The starting design is an antibody Fv that sits against the YopX protein of Nekkelsvirus mainly through CDR-H3 and CDR-L2, with CDR-H1 alongside. All structures and outcomes here are computed rather than measured, and real binding may differ.

Target sequence: MKKQVIILSTDSGDWEGMYINGKLIDEGHTLGEGNNKIYLLEQSEIHGFNSGDVEFKELTESDSENVANYGCMLDSISDYIDAYTS

Starting design: VH: QVQLVQSGAEVKKPGASVKVSCKASGYTFTNYNINWVRQATGQGLEWMGGMNPNSGKTGYAQKFQGRVTMTTNTAISTAYMELSSLRSEDTAVYYCVRSKKRGPRRLFSTIFYPWGQGTLVTVSS VL: QSVLTQPPSASGTPGQRVTISCSGSSSNIGRHAVSWYQQLPGTAPKLLIYSDDLRPSGVPDRFSGSKSGTSASLAIGGLQSEDEADYYCAALDSSLGNAAVFGGGTRLTVL

Structure prediction before any mutation:
Amino acid sequence: MKKQVIILSTDSGDWEGMYINGKLIDEGHTLGEGNNKIYLLEQSEIHGFNSGDVEFKELTESDSENVANYGCMLDSISDYIDAYTS
Amino acid sequence: QVQLVQSGAEVKKPGASVKVSCKASGYTFTNYNINWVRQATGQGLEWMGGMNPNSGKTGYAQKFQGRVTMTTNTAISTAYMELSSLRSEDTAVYYCVRSKKRGPRRLFSTIFYPWGQGTLVTVSS
Amino acid sequence: QSVLTQPPSASGTPGQRVTISCSGSSSNIGRHAVSWYQQLPGTAPKLLIYSDDLRPSGVPDRFSGSKSGTSASLAIGGLQSEDEADYYCAALDSSLGNAAVFGGGTRLTVL
């Protein structure tokens, strides 16, 4: 069963979340404290995904504003109004 | 590999305190939270609390509020749990366990991996 | 007694499929992801399932999780003698300040 991994960031880039199959697994100001390469290697070992399973996406402006107001990422990608455009 | 190694077994009298250590290796200590979970002999798992080593923020289960203190020394990648005013009911194996780091509204996660080997604390008179 | 309710025991024979339930409320399972842990005798717990139905690397696909409403279930297919262990569900509970809570545990016996 293929895992879809999305690294989802706010439009300002100051908050990120890792989603696996649309579910929030981890979040923070920057995942891996800015070392995305080491972070993704660690996570691939734990969760069993490959580099081809990973996509980087940016939240729409309206959904980014909701995250800023909440102070955290939403638990499911489907909980966002639009999530991302591409 | 990622590993949590705990201090050795302790025997304490009622009313004393115990401090258990948990040394992390194989990962960036401040990227993850540390939690403490205990298990009395023949009983289930009981979450005691957790801590963000980067911010120092803690959250304790209500049952332990006022008796437990969780701290870290990030320079040596070590977490500590201190439990005071010990009673015989506190006899248990105490585990440290790593969890995902969460934002301000979500202090905790139940993705607990890996676990330390456990520390038996026996409280008897 | 436990916030999350599990049957205290379950059993099956090798090759069978067994399920273990975990009943909660809207403040925990109904709004938070469920994890499952396996504890072999004399060892620390091991993460088996996270985010309701995801397996970490190294956990065989005969272990599966699911969630409906305020209840979760762990299914073990192709039961093996090595699966004899205690199993715990876990979730956050919003009514407890998002504290983590465990189910009471289920002792699985393989006959």
């Amino acid at each position: 069963m293929k895992k879809q991994v999305i690294i989802l960031s706010t439009d300002s880039g100051d908050w990120e979340g890792m989603y696996i199959n649309g579910k929030l697994i981890d979040e923070g100001h920057t995942l891996g404290e800015g070392n995305n390469k080491i972070y993704l290697l660690e996570q691939s070992e734990i969760h069993g995904f490959n580099s081809g399973d990973v996509e980087f996406k940016e939240l729409t402006e309206s959904d980014s504003e909701n995250v800023a107001n909440y102070g955290c990422m939403l638990d499911s990608i489907s909980d966002y109004i639009d999530a991302y455009t591409s | 590999q990622v590993q949590l190694v705990q201090s050795g077994a302790e025997v304490k009298k009622p009313g004393a305190s115990v401090k258990v250590s948990c040394k992390a290796s194989g990962y960036t200590f401040t990227n993850y939270n540390i939690n403490w979970v205990r298990q009395a002999t023949g009983q289930g798992l009981e979450w005691m609390g957790g801590m963000n080593p980067n911010s120092g923020k803690t959250g304790y289960a209500q049952k332990f509020q006022g008796r437990v203190t969780m701290t870290t020394n990030t320079a040596i990648s070590t977490a500590y749990m201190e439990l005071s005013s010990l009673r015989s009911e506190d006899t248990a194996v105490y585990y440290c366990v790593r969890s995902k780091k969460r934002g301000p509204r979500r202090l905790f996660s139940t993705i607990f991996y890996p676990w330390g080997q456990g520390t038996l604390v026996t409280v008897s008179s | 007694q436990s916030v999350l309710t599990q049957p205290p025991s379950a059993s099956g024979t090798p090759g069978q499929r067994v399920t273990i339930s975990c009943s909660g409320s809207s403040s925990n399972i109904g709004r938070h992801a469920v994890s499952w842990y396996q504890q072999l005798p004399g060892t620390a717990p091991k993460l088996l399932i996270y985010s309701d139905d995801l397996r970490p690397s190294g956990v065989p696909d005969r272990f599966s999780g699911s969630k409906s409403g305020t209840s979760a279930s762990l299914a073990i297919g192709g039961l093996q003698s090595e699966d004899e262990a205690d199993y715990y569900c876990a979730a956050l509970d919003s009514s407890l300040g998002n504290a983590a809570v465990f189910g009471g545990g289920t002792r699985l016996t393989v006959l």

Residues are numbered sequentially along each chain, not by an antibody scheme. Heavy Ile111, heavy Tyr113, light Tyr50 and light Leu54 cover a largely nonpolar patch formed by target Ile20, Ile25, Ile46 and His47. Heavy Lys101 and Arg106 pair with the acidic target residues Glu27, Glu33 and Asp75, while light Asp52 and Asp53 pair with target Lys23. Heavy Pro104 rests on target Trp15.

Variant 1, heavy p.Arg102Tyr + heavy p.Ile111Phe + light p.Tyr50Phe, ranks lower than the starting design, which remains the running best. Originally, heavy Arg102 only grazes the target, heavy Ile111 and light Tyr50 both lie against target Ile25, and the tyrosine hydrogen-bonds to target His47. The variant cannot be placed reliably, so its new contacts are unknown, and this comparison does not separate the three changes.

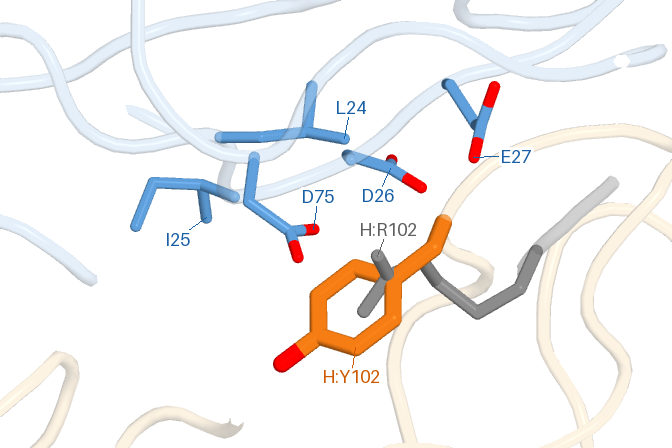
Heavy p.Arg102Tyr overlaid on the earlier pose near target Leu24, Glu27 and Asp75, with the old side chain gray, the new one orange and target residues blue. Throughout, dashed lines are the polar contacts of just the one model drawn; a bond that most other predictions lack is treated as absent in the text.

Variant 2, heavy p.Ile111Trp, is predicted to bind more weakly. The isoleucine in CDR-H3 meets target Ile25, whereas tryptophan yields no dependable binding geometry. Both are hydrophobic, so the indole ring may simply be too large for the space.

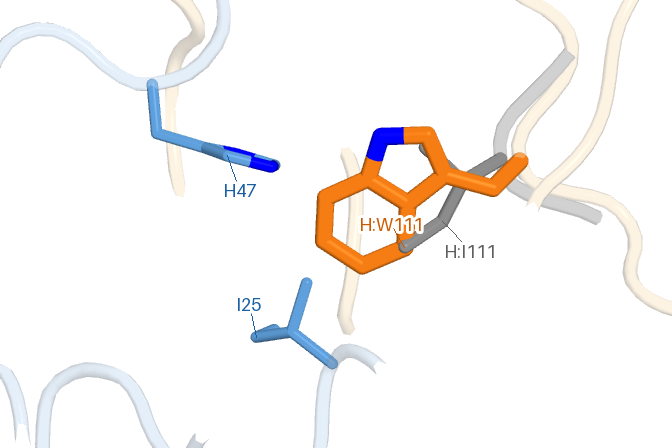
Heavy p.Ile111Trp beside target Ile25 and His47.

In variant 3, light p.Tyr50Phe alone is expected to hurt. This framework tyrosine lies against target Ile25 and His47 and hydrogen-bonds to the histidine. Phenylalanine keeps the ring but lacks the hydroxyl, and the placement of the Fv becomes uncertain, suggesting that the hydrogen bond helps anchor it.

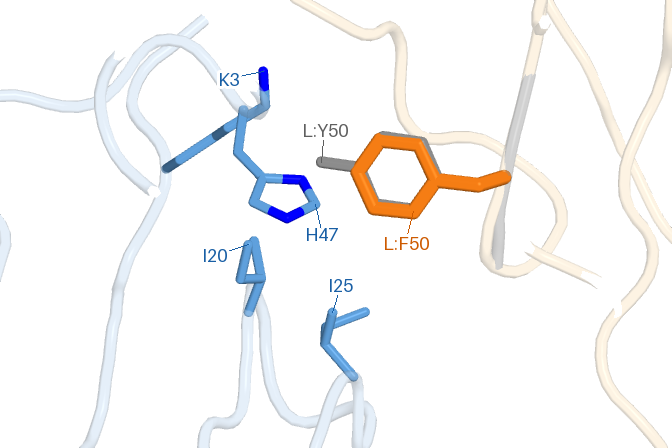
Light p.Tyr50Phe overlaid on the earlier pose near target Ile20, Ile25 and His47.

Variant 4, heavy p.Lys100Glu, is predicted to bind more tightly and becomes the running best. The lysine in CDR-H3 touches target Asp26 and hydrogen-bonds to target Gln43 and His47. Glutamate keeps both hydrogen bonds and lies against target Ile25, although it brings a negative charge close to target Asp26. Elsewhere, heavy Thr28 and Tyr32 gain contacts with target Glu42, and heavy Arg102 settles on target Leu24. A closer overall fit may outweigh the local repulsion.

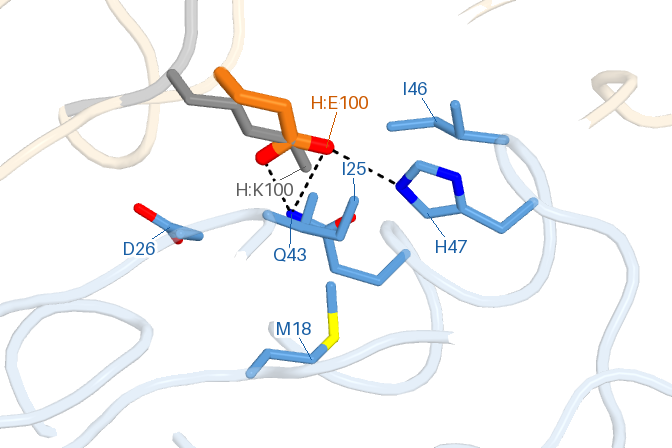
Heavy p.Lys100Glu among target Ile25, Asp26, Gln43 and His47.

For variant 5, heavy p.Thr28Val + light p.Tyr50Trp + light p.Asp53Glu, predicted affinity is far lower. Valine removes a hydroxyl that bonds to target Glu42, tryptophan replaces the phenol at target His47 with a bulkier ring, and glutamate lengthens the side chain paired with target Lys23. Any of these could contribute, but no trustworthy pose emerges to show how.

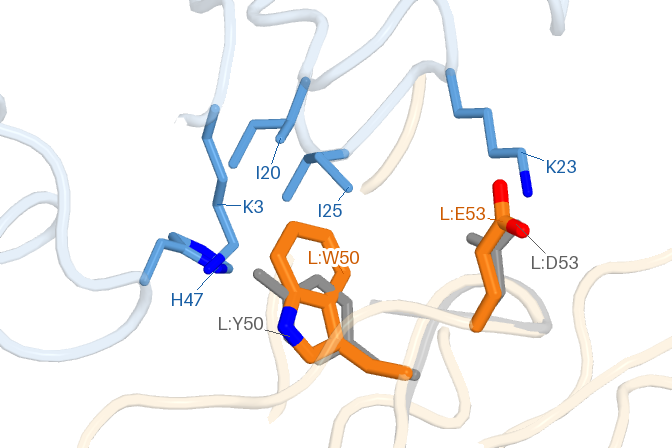
Light p.Tyr50Trp + light p.Asp53Glu overlaid on the earlier pose near target Lys23, Ile25 and His47.

Variant 6 combines heavy p.Tyr32Thr + heavy p.Lys101His + light p.Leu54Met and ranks lower. Heavy Tyr32 leans on target Glu42 and hydrogen-bonds to it, whereas the shorter threonine makes no lasting contact. Heavy His101, like the lysine, skims target Asp26 and Glu27, and neighboring heavy Arg102 loses its salt bridge to the latter. Light Met54 keeps target Ile20 and also reaches target Asn21 and Lys23. The lost tyrosine contacts are a plausible cause, though not an isolated one.

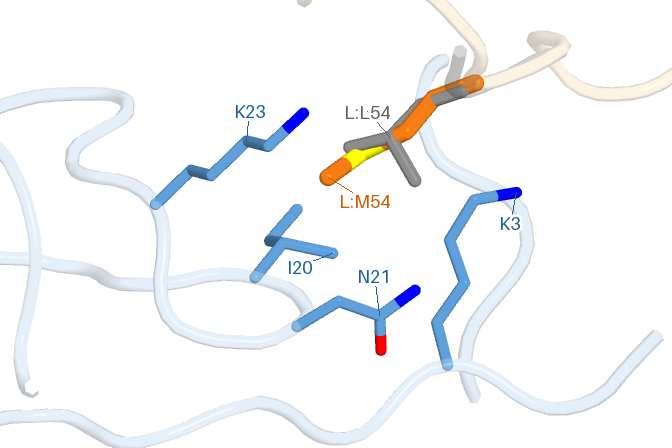
Light p.Leu54Met beside target Ile20, Asn21 and Lys23.

With heavy p.Thr30His, variant 7 ranks about the same, and the change is not kept. The threonine in CDR-H1 hardly reaches target Glu33, while histidine rests against it. The extra contact brings no evident advantage.

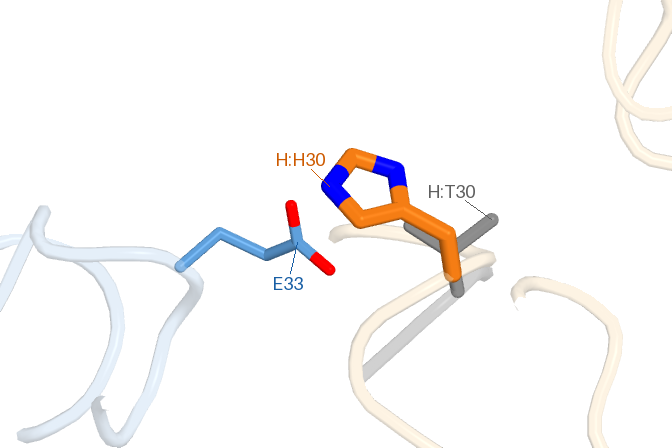
Heavy p.Thr30His beside target Glu33.

Variant 8, heavy p.Asn31Ser + light p.Ala33Arg, has stronger predicted binding, and both changes are carried forward. Heavy Ser31 gives up the asparagine's hydrogen bond to target Glu42 and only brushes target Gly32 and Glu33. In CDR-L1, where alanine makes no lasting contact, light Arg33 forms a salt bridge with target Asp75 and hydrogen-bonds to that residue's backbone and to target Ser76, despite lying against the positive target Lys23. The backbone of heavy Gly103 also gains a bond to target Glu27. The arginine's reach offers a reasonable explanation, but neither change is tested alone.

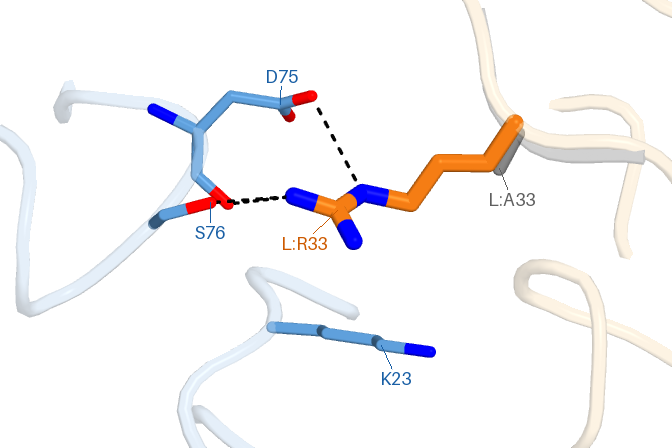
Light p.Ala33Arg among target Lys23, Asp75 and Ser76.

Variant 9, heavy p.Lys57Ala + heavy p.Leu107Ile + light p.Ser51Glu, is predicted to bind more weakly. Neither heavy position engages the target steadily, before or after. Light Glu51 retains the backbone bond to target Lys23 and adds contact with target Ile25. Although new hydrogen bonds appear in CDR-H1 and CDR-H2, CDR-H3 loses contacts with target Asp26, Glu27 and Tyr70, which may mean that this loop sits less well.

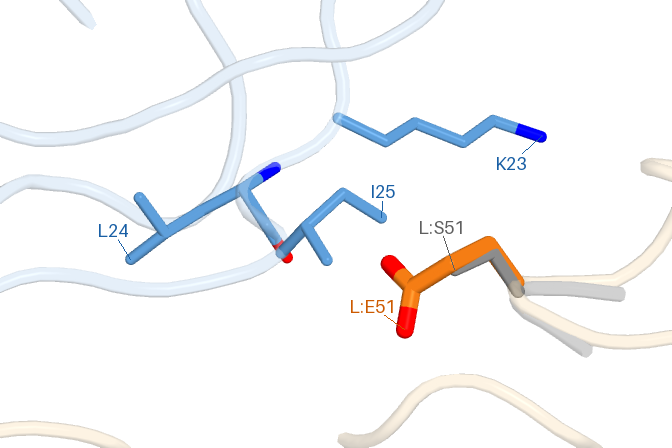
Light p.Ser51Glu beside target Lys23, Leu24 and Ile25.

In variant 10, light p.Ser57Tyr leaves predicted affinity essentially unchanged and is not adopted. This CDR-L2 position bonds to target Ile46 backbone to backbone, which either residue can do. Tyrosine adds contact with target Gly48, while light Arg33 loses its salt bridge to target Asp75.

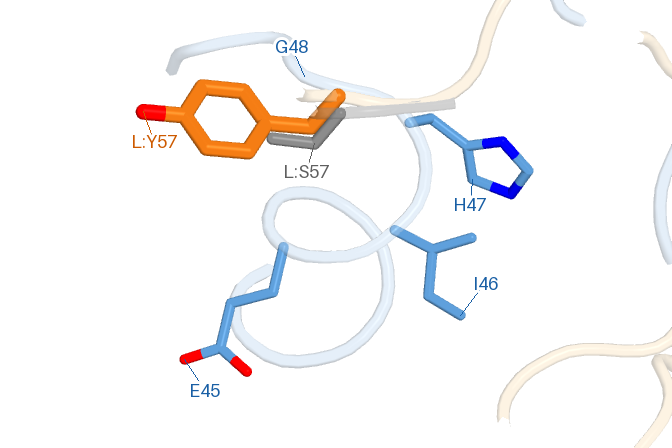
Light p.Ser57Tyr beside target Ile46, His47 and Gly48.

Variant 11, heavy p.Gly103Asn, ranks level with the running best and does not replace it. Glycine bonds to target Glu27 through its backbone, and asparagine both hydrogen-bonds to that residue and lies against it. Nearby heavy Glu100, Lys101 and Arg105 lose contacts, so gains and losses within CDR-H3 may cancel.

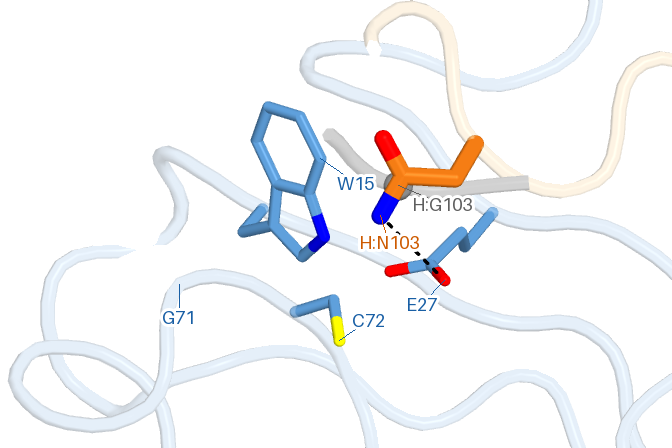
Heavy p.Gly103Asn near target Trp15, Glu27 and Cys72.

Heavy p.Ser31Asp, variant 12, is expected to hurt greatly. Serine sits lightly at the edge of target Gly32 and Glu33, whereas aspartate places a negative charge near target Glu42, and heavy Tyr32 no longer rests on that glutamate. Repulsion is the likely cause, since neutral asparagine and serine are both accommodated here.

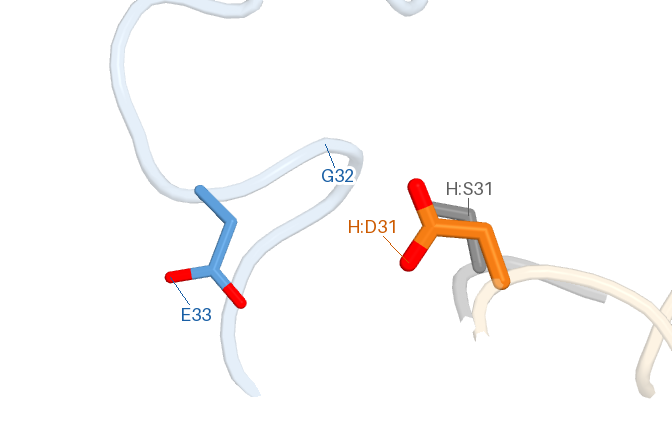
Heavy p.Ser31Asp beside target Gly32 and Glu33.

Variant 13, heavy p.Pro53Leu + heavy p.Lys57Ala + heavy p.Thr110Val, ranks higher and becomes the running best. None of these CDR-H2 and CDR-H3 positions holds a steady contact with the target, before or after. Elsewhere, heavy Thr30 gains a hydrogen bond to target Glu33, heavy Lys101 switches its salt bridge from target Glu33 to Asp26, and light Arg33 loses its salt bridge to target Asp75. These contacts do not clearly explain the gain, which may arise indirectly from loop shape.

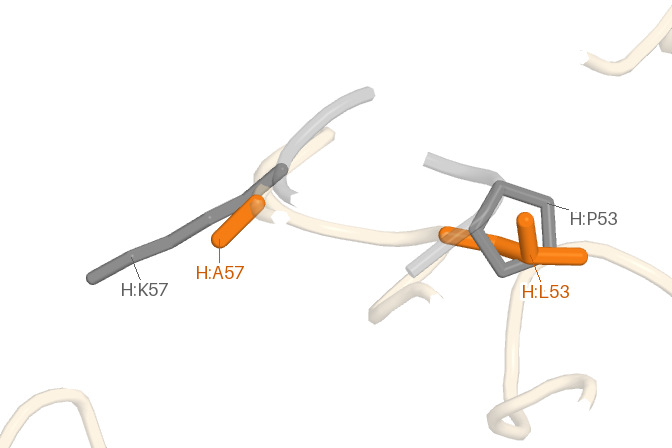
Heavy p.Pro53Leu + heavy p.Lys57Ala, with no target residue near enough to be drawn.

With heavy p.Pro104Gly + light p.Tyr50Phe, variant 14 shows much weaker predicted binding. Glycine removes the proline ring that rests on target Trp15 and probably loosens CDR-H3, while phenylalanine cannot hydrogen-bond to target His47. The resulting complex is too uncertain to interpret. Because the light change is unfavorable by itself in variant 3, the proline's share is unclear.

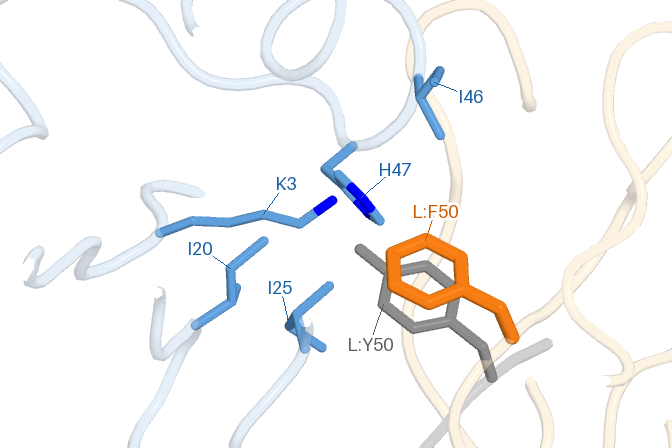
Light p.Tyr50Phe near target Ile25, Ile46 and His47.

Variant 15, heavy p.Tyr32Phe + light p.Arg33Thr + light p.Tyr50Phe, ranks far lower. The phenylalanines lack the hydroxyls that suit target Glu42 and His47, and threonine is probably too short for the arginine's bonds to target Asp75 and Ser76. No reliable arrangement is found, consistent with several polar anchors being removed together.

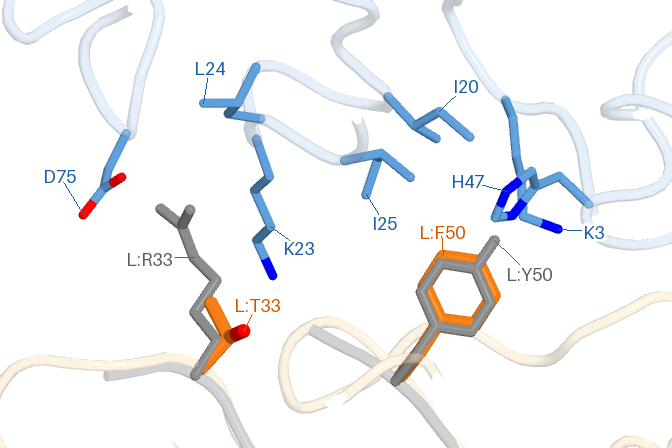
Light p.Arg33Thr + light p.Tyr50Phe overlaid on the earlier pose near target Lys23, Ile25, His47 and Asp75.

For variant 16, heavy p.Tyr113Leu, predicted affinity is lower. Both side chains lie against target Ile46 at the end of CDR-H3, but contacts shift elsewhere: heavy Tyr27, Thr30 and Glu100 lose interactions, while heavy Tyr32, Asn54 and Lys101 gain others. The broad aromatic ring may seat the heavy chain better than leucine does.

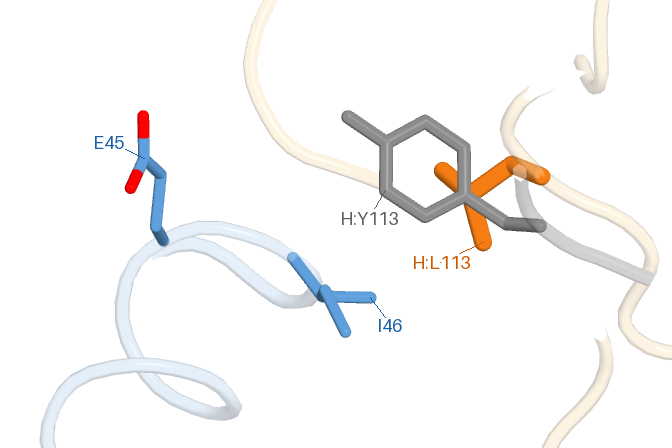
Heavy p.Tyr113Leu beside target Glu45 and Ile46.

The overall best is variant 13, which ranks far higher than the starting design and has a confidently predicted interface. It carries heavy p.Asn31Ser + heavy p.Pro53Leu + heavy p.Lys57Ala + heavy p.Lys100Glu + heavy p.Thr110Val + light p.Ala33Arg.

Final design: VH: QVQLVQSGAEVKKPGASVKVSCKASGYTFTSYNINWVRQATGQGLEWMGGMNLNSGATGYAQKFQGRVTMTTNTAISTAYMELSSLRSEDTAVYYCVRSEKRGPRRLFSVIFYPWGQGTLVTVSS VL: QSVLTQPPSASGTPGQRVTISCSGSSSNIGRHRVSWYQQLPGTAPKLLIYSDDLRPSGVPDRFSGSKSGTSASLAIGGLQSEDEADYYCAALDSSLGNAAVFGGGTRLTVL

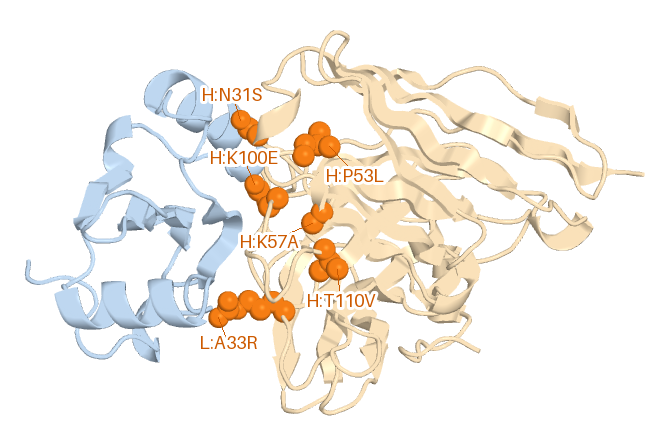
The whole final complex, with the target pale blue, the binder pale orange and side chains that differ from the start as orange spheres.

The predictions favor a binder that covers target Ile25, Ile46 and His47 with closely fitted side chains: tyrosine at light 50, isoleucine over tryptophan at heavy 111, and tyrosine over leucine at heavy 113. At heavy 100 they favor glutamate over lysine, despite nearby target Asp26. Each of these preferences is supported by a single change.

With less certainty, because the evidence comes from combined changes, they favor tyrosine at heavy 32 against target Glu42, arginine at light 33 reaching target Asp75 and Ser76, and proline at heavy 104 on target Trp15. Heavy Leu53, Ala57 and Val110 are favored only as a group. The modelled interface also pairs heavy Lys101 and Arg106 with target Asp26 and Asp75, and light Asp53 with target Lys23.

The predictions argue most clearly against a negative charge at heavy 31 and against losing the hydroxyl of light Tyr50. Larger side chains that add local contact at heavy 30, heavy 103 or light 57 bring no expected gain.